User: The target is the Xre family antitoxin component of a toxin-antitoxin system from Bacteroidales.

Target sequence: MLLTVTDVEYLGDYVLLCTFNDGVRKKVDLAPLLKYPAFEELKDKAQFIQFGLQDTIFWSNGADIAPEYLYENGITA

Starting nanobody, numbered sequentially along the chain: QVQLVETGGGLVQPGGSLRLSCTASGFTFSFYSMNWVRQAPGKGLEWLSGISYSGRFTYYADSVKGRFTISRDNAKNTLYLQMNSLQPDDTAVYFCARTPIGGRFGHLDYWGQGTQVTVSS

This is the structural model for those sequences.
Amino acid sequence: MLLTVTDVEYLGDYVLLCTFNDGVRKKVDLAPLLKYPAFEELKDKAQFIQFGLQDTIFWSNGADIAPEYLYENGITA
Amino acid sequence: QVQLVETGGGLVQPGGSLRLSCTASGFTFSFYSMNWVRQAPGKGLEWLSGISYSGRFTYYADSVKGRFTISRDNAKNTLYLQMNSLQPDDTAVYFCARTPIGGRFGHLDYWGQGTQVTVSS
Repeated sequence: MLLTVTDVEYLGDYVLLCTFNDGVRKKVDLAPLLKYPAFEELKDKAQFIQFGLQDTIFWSNGADIAPEYLYENGITA
Repeated sequence: QVQLVETGGGLVQPGGSLRLSCTASGFTFSFYSMNWVRQAPGKGLEWLSGISYSGRFTYYADSVKGRFTISRDNAKNTLYLQMNSLQPDDTAVYFCARTPIGGRFGHLDYWGQGTQVTVSS
């Protein structure tokens, strides 16, 4: 079964609560990604919180994050 | 500088097996999802398999599912592809390729030089 993100809640700073299509919930700190060029613009929290959701998290600047990354980097909530 | 070096290719008879290795250097291997792709003569690139940075998630194209097994050893900076039940249609150059951090499988930023696999009687 292909892993997807079904819900996302902003928890403050650069932390998101992700729910996956297997029902698992993970709290994920995305701050470590902000040093990479694809995510640098998201250091601005006003932009960071303007994420969308279509099978995974994306932003209007074209950045997205693999569900597997969120799953493996997260802490079970 | 990112460097990926594939080894283990060669000539094998139909039904045979090969194990490919890919040694990574110039980056922190354990942070990146990795992929195997191939290019048969006169054809485009075909994505075969991907493995998440920890090794927890593995995915396979239908053409190789059940015959090929991807694995990694993060302590040795090495990616593997065990290929069983090889057929002439598997003849191709096989490439190890890296997915950008956080990126989806099949999105590739660096490639190895490739290793030739030839399946012939």

Advisor: Every structure and binding outcome discussed here is a computational prediction, not a measurement.

User: Would the S54G, G106D candidate bind the target more weakly than the starting design, or more strongly?

Advisor: More weakly, the predictions say. Binder Ser54 hydrogen-bonds to target Glu72, while binder Gly106 has no consistent contact. Removing the serine hydroxyl may be the cost, but the candidate has no reliable pose, and the edits cannot be judged separately.

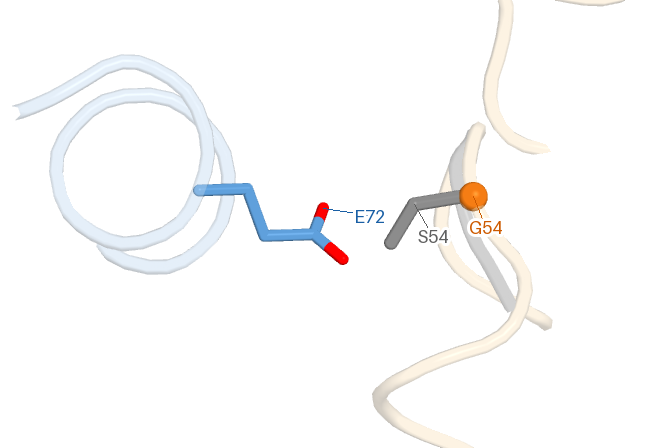
S54G near target Glu72, overlaid on the earlier pose, with the old side chain gray, the new one orange and target residues blue. Dashes in these pictures mark polar contacts in a single prediction; a bond that most other predictions lack is treated as absent in the text.

User: Could you say whether the binder attaches better after I101P and R104G?

Advisor: No, it is predicted to attach far less well. Binder Ile101 rests against target Leu33 and Tyr36, and binder Arg104 forms a salt bridge with target Asp64 and touches Ala66. Proline restricts the backbone and glycine removes the charge, so either could upset this CDR3 loop. No trustworthy pose emerges.

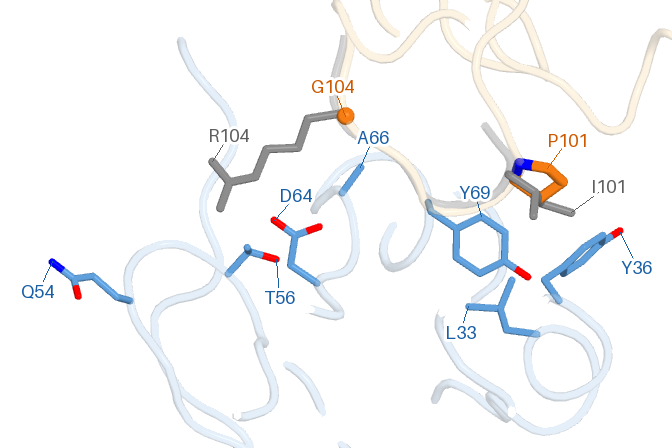
I101P and R104G with target Leu33, Tyr36, Asp64 and Ala66.

User: Is binding better after F57Y, or not?

Advisor: It is predicted to be far worse. Binder Phe57, in CDR2, nestles among target Leu3, Glu68, Tyr71 and Glu72. Tyrosine adds only a hydroxyl, yet the candidate cannot be placed with confidence. The site may lack room or a hydrogen-bond partner for that group.

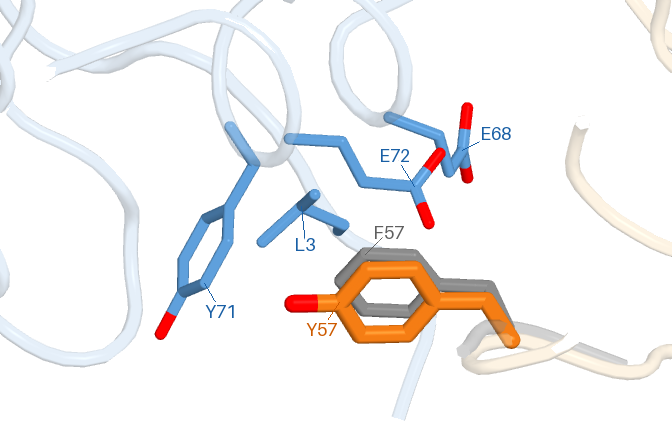
F57Y overlaid on the earlier pose, among target Leu3, Glu68, Tyr71 and Glu72.

User: Does F105P compromise binding relative to the working design?

Advisor: Yes, severely, in the prediction. Binder Phe105 lies against target Glu68, and with proline there is no dependable pose. Losing the ring may matter, as may constraining the CDR3 backbone.

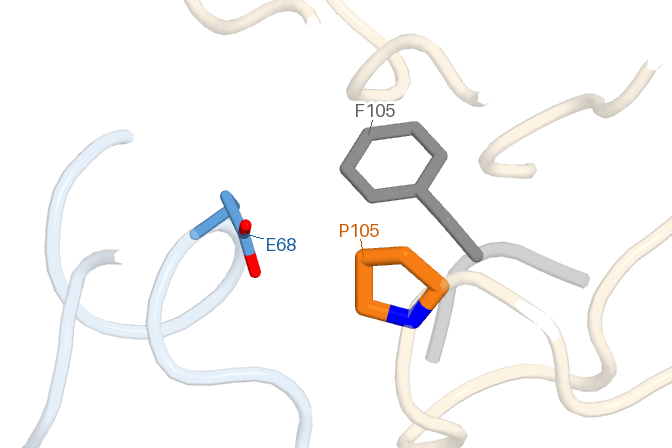
F105P beside target Glu68.

User: Characterise the binding outcome of I101V with G102R.

Advisor: Predicted binding is impaired. Valine shortens the binder side chain that reaches target Leu33 and Tyr36. Binder Gly102 makes a backbone-to-backbone hydrogen bond with target Ala66, a close approach that arginine could obstruct. Without a reliable pose, both explanations remain inferences.

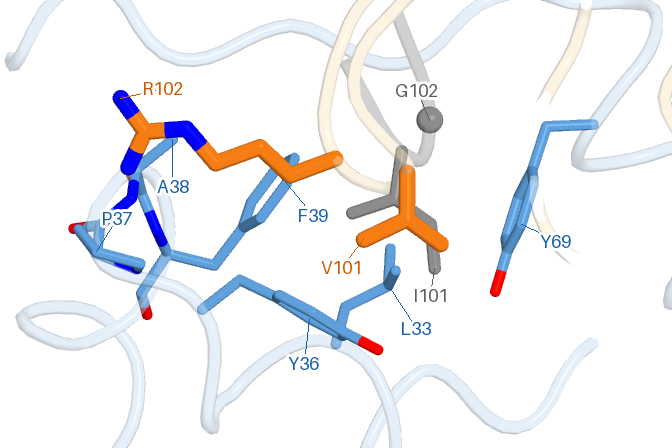
I101V and G102R overlaid on the earlier pose, near target Leu33, Tyr36 and Phe39.

User: Would the S54N candidate bind more weakly than the working design, or more strongly?

Advisor: More weakly, by prediction. Binder Ser54 offers target Glu72 a compact hydrogen-bond donor. Asparagine can also donate, but its longer side chain may not suit the spacing. The new pose is too uncertain to tell.

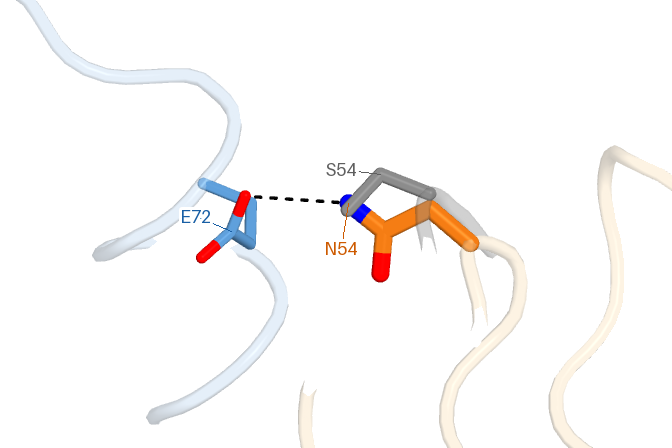
S54N beside target Glu72.

User: After R104S, does the binder attach better than before?

Advisor: No, it is expected to attach far less well. Serine cannot reproduce the salt bridge from binder Arg104 to target Asp64, and it offers less surface to target Ala66. No convincing pose remains, suggesting that this version of the binder depends on the arginine.

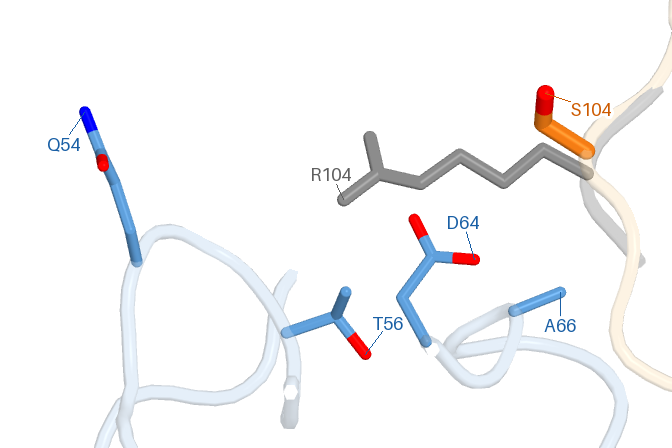
R104S overlaid on the earlier pose, near target Asp64 and Ala66.

User: Is binding better after R56D and F57R, or not?

Advisor: It is computed to be far worse, with no settled pose. Binder Arg56 touches target Tyr71 and sits near the similarly charged target Lys26. Aspartate could relieve that repulsion, but the accompanying edit replaces the binder's well-packed Phe57 ring with a charged chain. Neither effect is isolated.

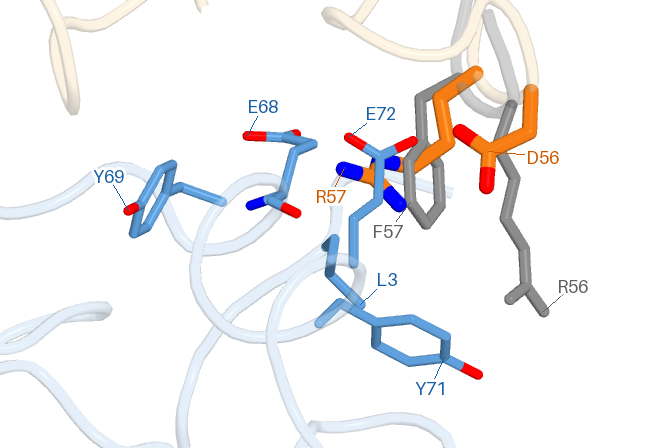
R56D and F57R overlaid on the earlier pose, with target Leu3, Glu68, Tyr71 and Glu72.

User: Does G103L compromise binding relative to the working design?

Advisor: No, it is a large predicted improvement. Binder Gly103 only grazes target Ala66, whereas leucine fits against target Ala38, Phe39 and Ala63, probably burying a hydrophobic patch that glycine leaves uncovered.

Elsewhere, binder Ser52, Arg56 and Arg104 gain packing against target Glu68, Glu72 and Thr56, respectively. Binder Ser52 and Tyr53 lose hydrogen bonds to target Glu72, and binder Ile101 leaves target Leu33. G103L is carried forward into the working design.

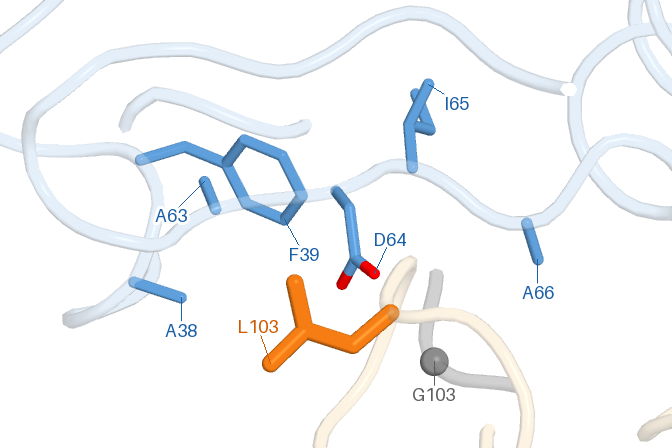
G103L with target Ala38, Phe39, Ala63 and Ala66.

User: Characterise the binding outcome of H107Y.

Advisor: Modelled binding is impaired. Binder His107 hydrogen-bonds to target Asp64. Tyrosine also makes such a bond and adds packing against the same residue, so the contacts do not explain the decline.

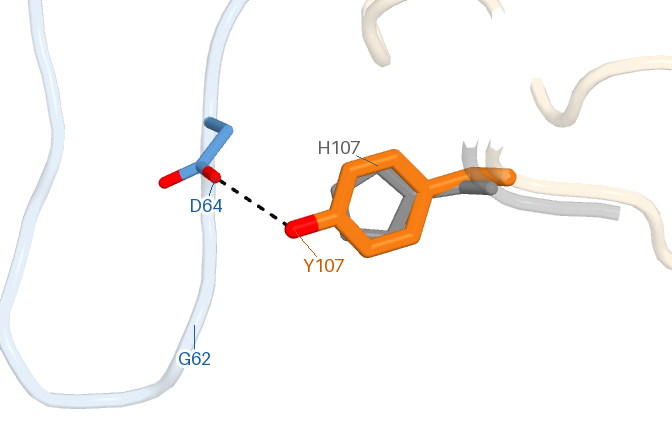
H107Y near target Gly62 and Asp64.

User: Would the L103A, R104F candidate bind more weakly, or more strongly?

Advisor: Far more weakly, according to the prediction. Alanine trims the binder leucine that covers target Ala38, Phe39 and Ala63. Phenylalanine replaces binder Arg104, which now lies against target Thr56 and Asp64 and pairs backbones with the latter. Lost hydrophobic contact and an awkward ring could both contribute, but there is no credible pose to inspect.

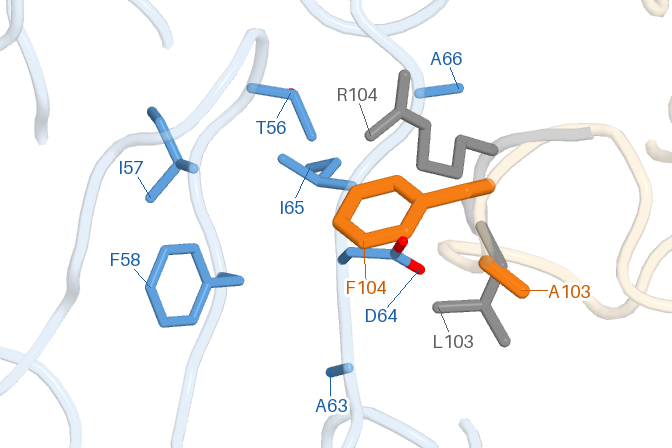
L103A and R104F overlaid on the earlier pose, near target Thr56, Ala63 and Asp64.

User: Could you say whether the binder attaches better after R104I?

Advisor: No, it is predicted to attach less well. Binder Ile104 has a backbone hydrogen bond to target Asp64 and touches Asp64 and Ala66, but misses target Thr56. Binder Leu103 also loses target Ala63, so the branched side chain may disturb its neighbour's fit.

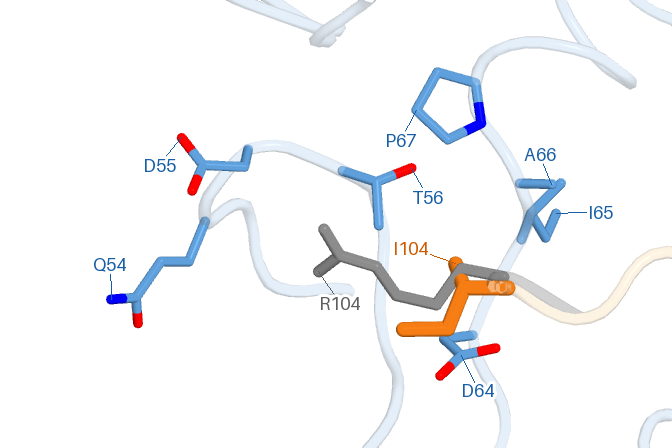
R104I with target Thr56, Asp64 and Ala66.

User: Is binding better after S54K and L103V, or not?

Advisor: It is worse, as modelled. Binder Lys54 keeps serine's partner, target Glu72, and binder Ser52, Tyr53 and Arg56 gain hydrogen bonds there. However, binder Val103 merely brushes target Ala38 and Ala66, and binder Arg104 and His107 lose hydrogen bonds to target Asp64. The CDR3 losses seem to outweigh the CDR2 gains.

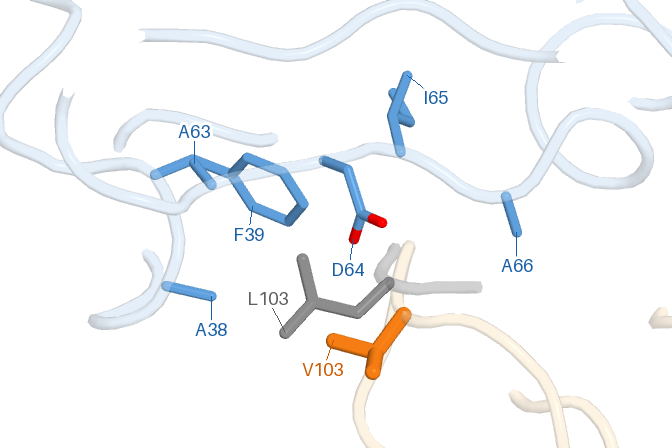
L103V with target Ala38, Phe39, Ala63 and Ala66.

User: Do S54D and R104T compromise binding relative to the working design?

Advisor: Yes, the predicted loss is large. Binder Asp54 puts a negative charge beside target Glu72, where serine makes a hydrogen bond. Binder Thr104 lacks arginine's contact with target Thr56 but hydrogen-bonds to Asp64, and binder Arg56 gains a salt bridge to target Glu72. Repulsion between the acids is a plausible cause, though the edits are not separated.

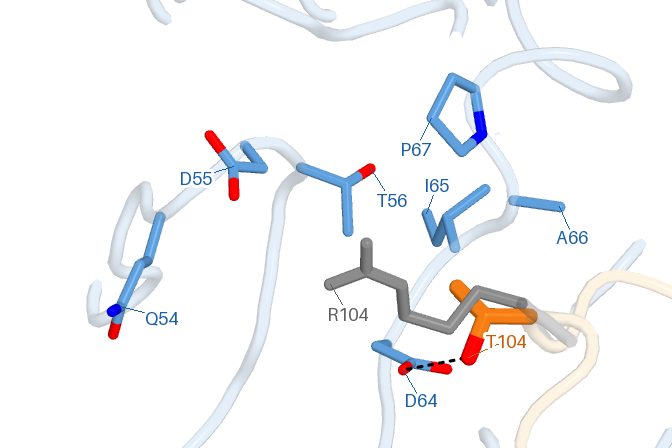
R104T with target Thr56, Asp64 and Ala66.

User: Characterise the binding outcome of Y53W with Y59S.

Advisor: Computed binding is greatly impaired, and the pose is unresolved. Binder Tyr53 rests on target Tyr69 and Glu72 and hydrogen-bonds to Asn73. Binder Tyr59 meets target Leu2 and Glu68, hydrogen-bonding to the latter. Each tyrosine supplies both a ring and a hydroxyl, a combination that neither replacement offers.

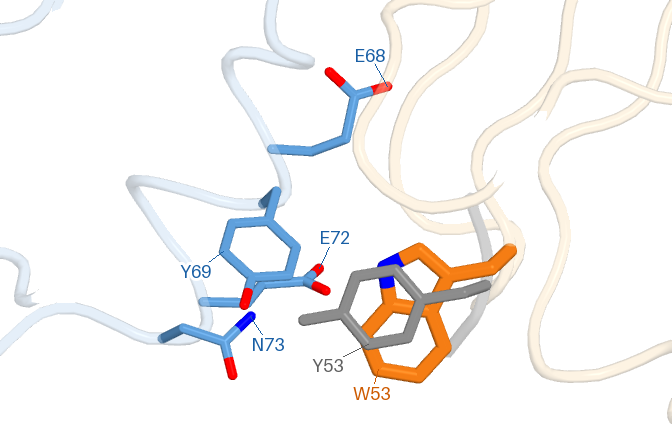
Y53W among target Glu68, Tyr69, Glu72 and Asn73.

User: Would the R56Y, L103K candidate bind more weakly, or more strongly?

Advisor: Weaker binding is expected. Binder Tyr56 only skims target Tyr71 and Glu72, where arginine packs. Binder Lys103 still touches target Phe39 and gains a salt bridge to Asp64, but gives up Ala38 and Ala63. Binder Arg104 loses its hold on target Asp64, perhaps displaced by the lysine. Extra hydrogen bonds from binder Ser52 and Tyr53 apparently do not compensate.

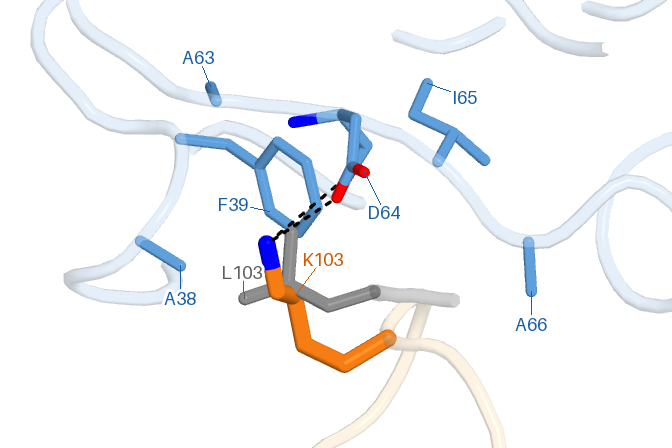
L103K with target Ala38, Phe39, Ala63 and Asp64.

User: After S52R and F105N, does the binder attach better than before?

Advisor: No, it is modelled as attaching less well. Binder Ser52 sits against target Glu68, which binder Phe105 now touches only lightly. The candidate adopts a different pose, with binder Arg52 salt-bridged to target Asp64 and Asn105 of the binder making no lasting contact. Arginine may be too large for the original arrangement, although either edit could drive the shift.

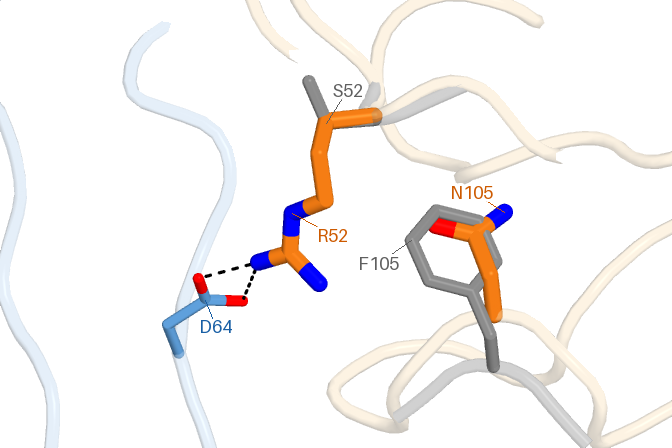
S52R and F105N with target Asp64, the old binder overlaid on the new pose.

User: Is binding better after R104Y and H107Y, or not?

Advisor: It is predicted to be far worse. Binder Arg104 and His107 both hydrogen-bond to target Asp64, and with two tyrosines no reliable pose appears. H107Y alone costs less, which suggests that a ring at binder position 104 adds to the damage.

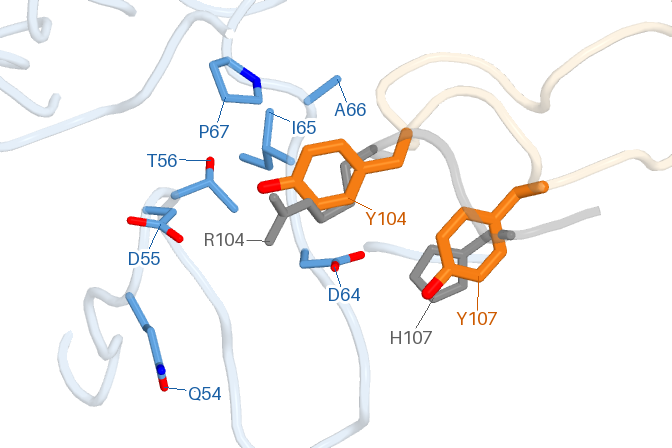
R104Y and H107Y with target Thr56, Asp64 and Ala66.

User: Do F31R and R104S compromise binding relative to the working design?

Advisor: No, they are a predicted improvement, and both are carried forward. In CDR1, binder Phe31 has no stable contact, while Arg31 just reaches target Tyr36. Binder Ser104 gives up target Thr56 but hydrogen-bonds to Asp64 through both backbone and side chain, and touches Ala66.

R104S alone fares far worse in the starting design. Binder Leu103 may now anchor the loop well enough for serine to work, but a contribution from Arg31 cannot be excluded.

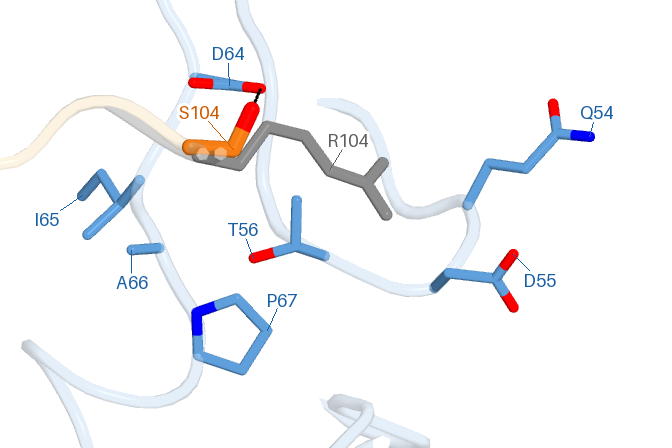
R104S with target Thr56, Asp64 and Ala66.

User: Which candidate ranks highest overall?

Advisor: The one carrying F31R, G103L and R104S, whose predicted binding is far better than the starting design's.

Its sequence: QVQLVETGGGLVQPGGSLRLSCTASGFTFSRYSMNWVRQAPGKGLEWLSGISYSGRFTYYADSVKGRFTISRDNAKNTLYLQMNSLQPDDTAVYFCARTPIGLSFGHLDYWGQGTQVTVSS

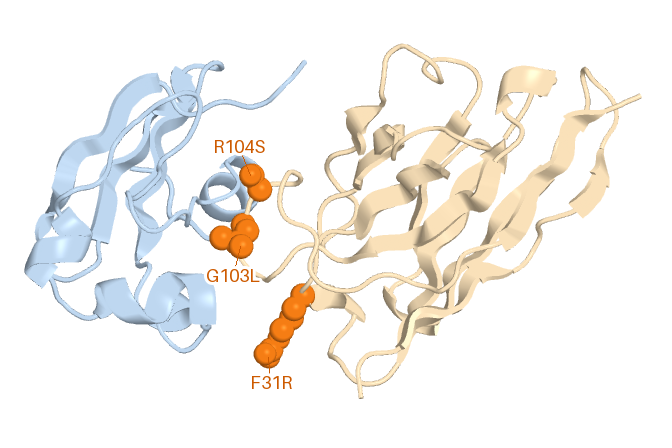
The whole final complex, target pale blue and binder pale orange, with the F31R, G103L and R104S side chains as orange spheres.

User: What does this target want from a binder?

Advisor: The predictions favor two contact regions. Along the target helix from Glu68 to Asn73, they favor binder Phe57 for packing, Tyr53 and Tyr59 for packing plus hydrogen bonds, small serines at 52 and 54, and Arg56 against target Tyr71 and Glu72. Single edits support Phe57 and Ser54 directly, while the rest are inferred from contacts and paired edits.

In CDR3, they favor binder Leu103 on the hydrophobic patch of target Ala38, Phe39 and Ala63. Nearby, binder Ile101 meets target Tyr36, and binder Gly102 pairs with the backbone of target Ala66. Target Asp64 takes hydrogen bonds from binder His107 and Ser104, though that serine is favored only alongside Leu103 and Arg31.

On the binder, the predictions argue against tyrosine at 57 or 107, asparagine at 54, isoleucine at 104 and proline at 105. Paired edits also caution against an acid at 54, rings at 104, and shorter or charged side chains at 103. Added hydrogen bonds and salt bridges do not rescue the candidates that give up leucine's hydrophobic fit.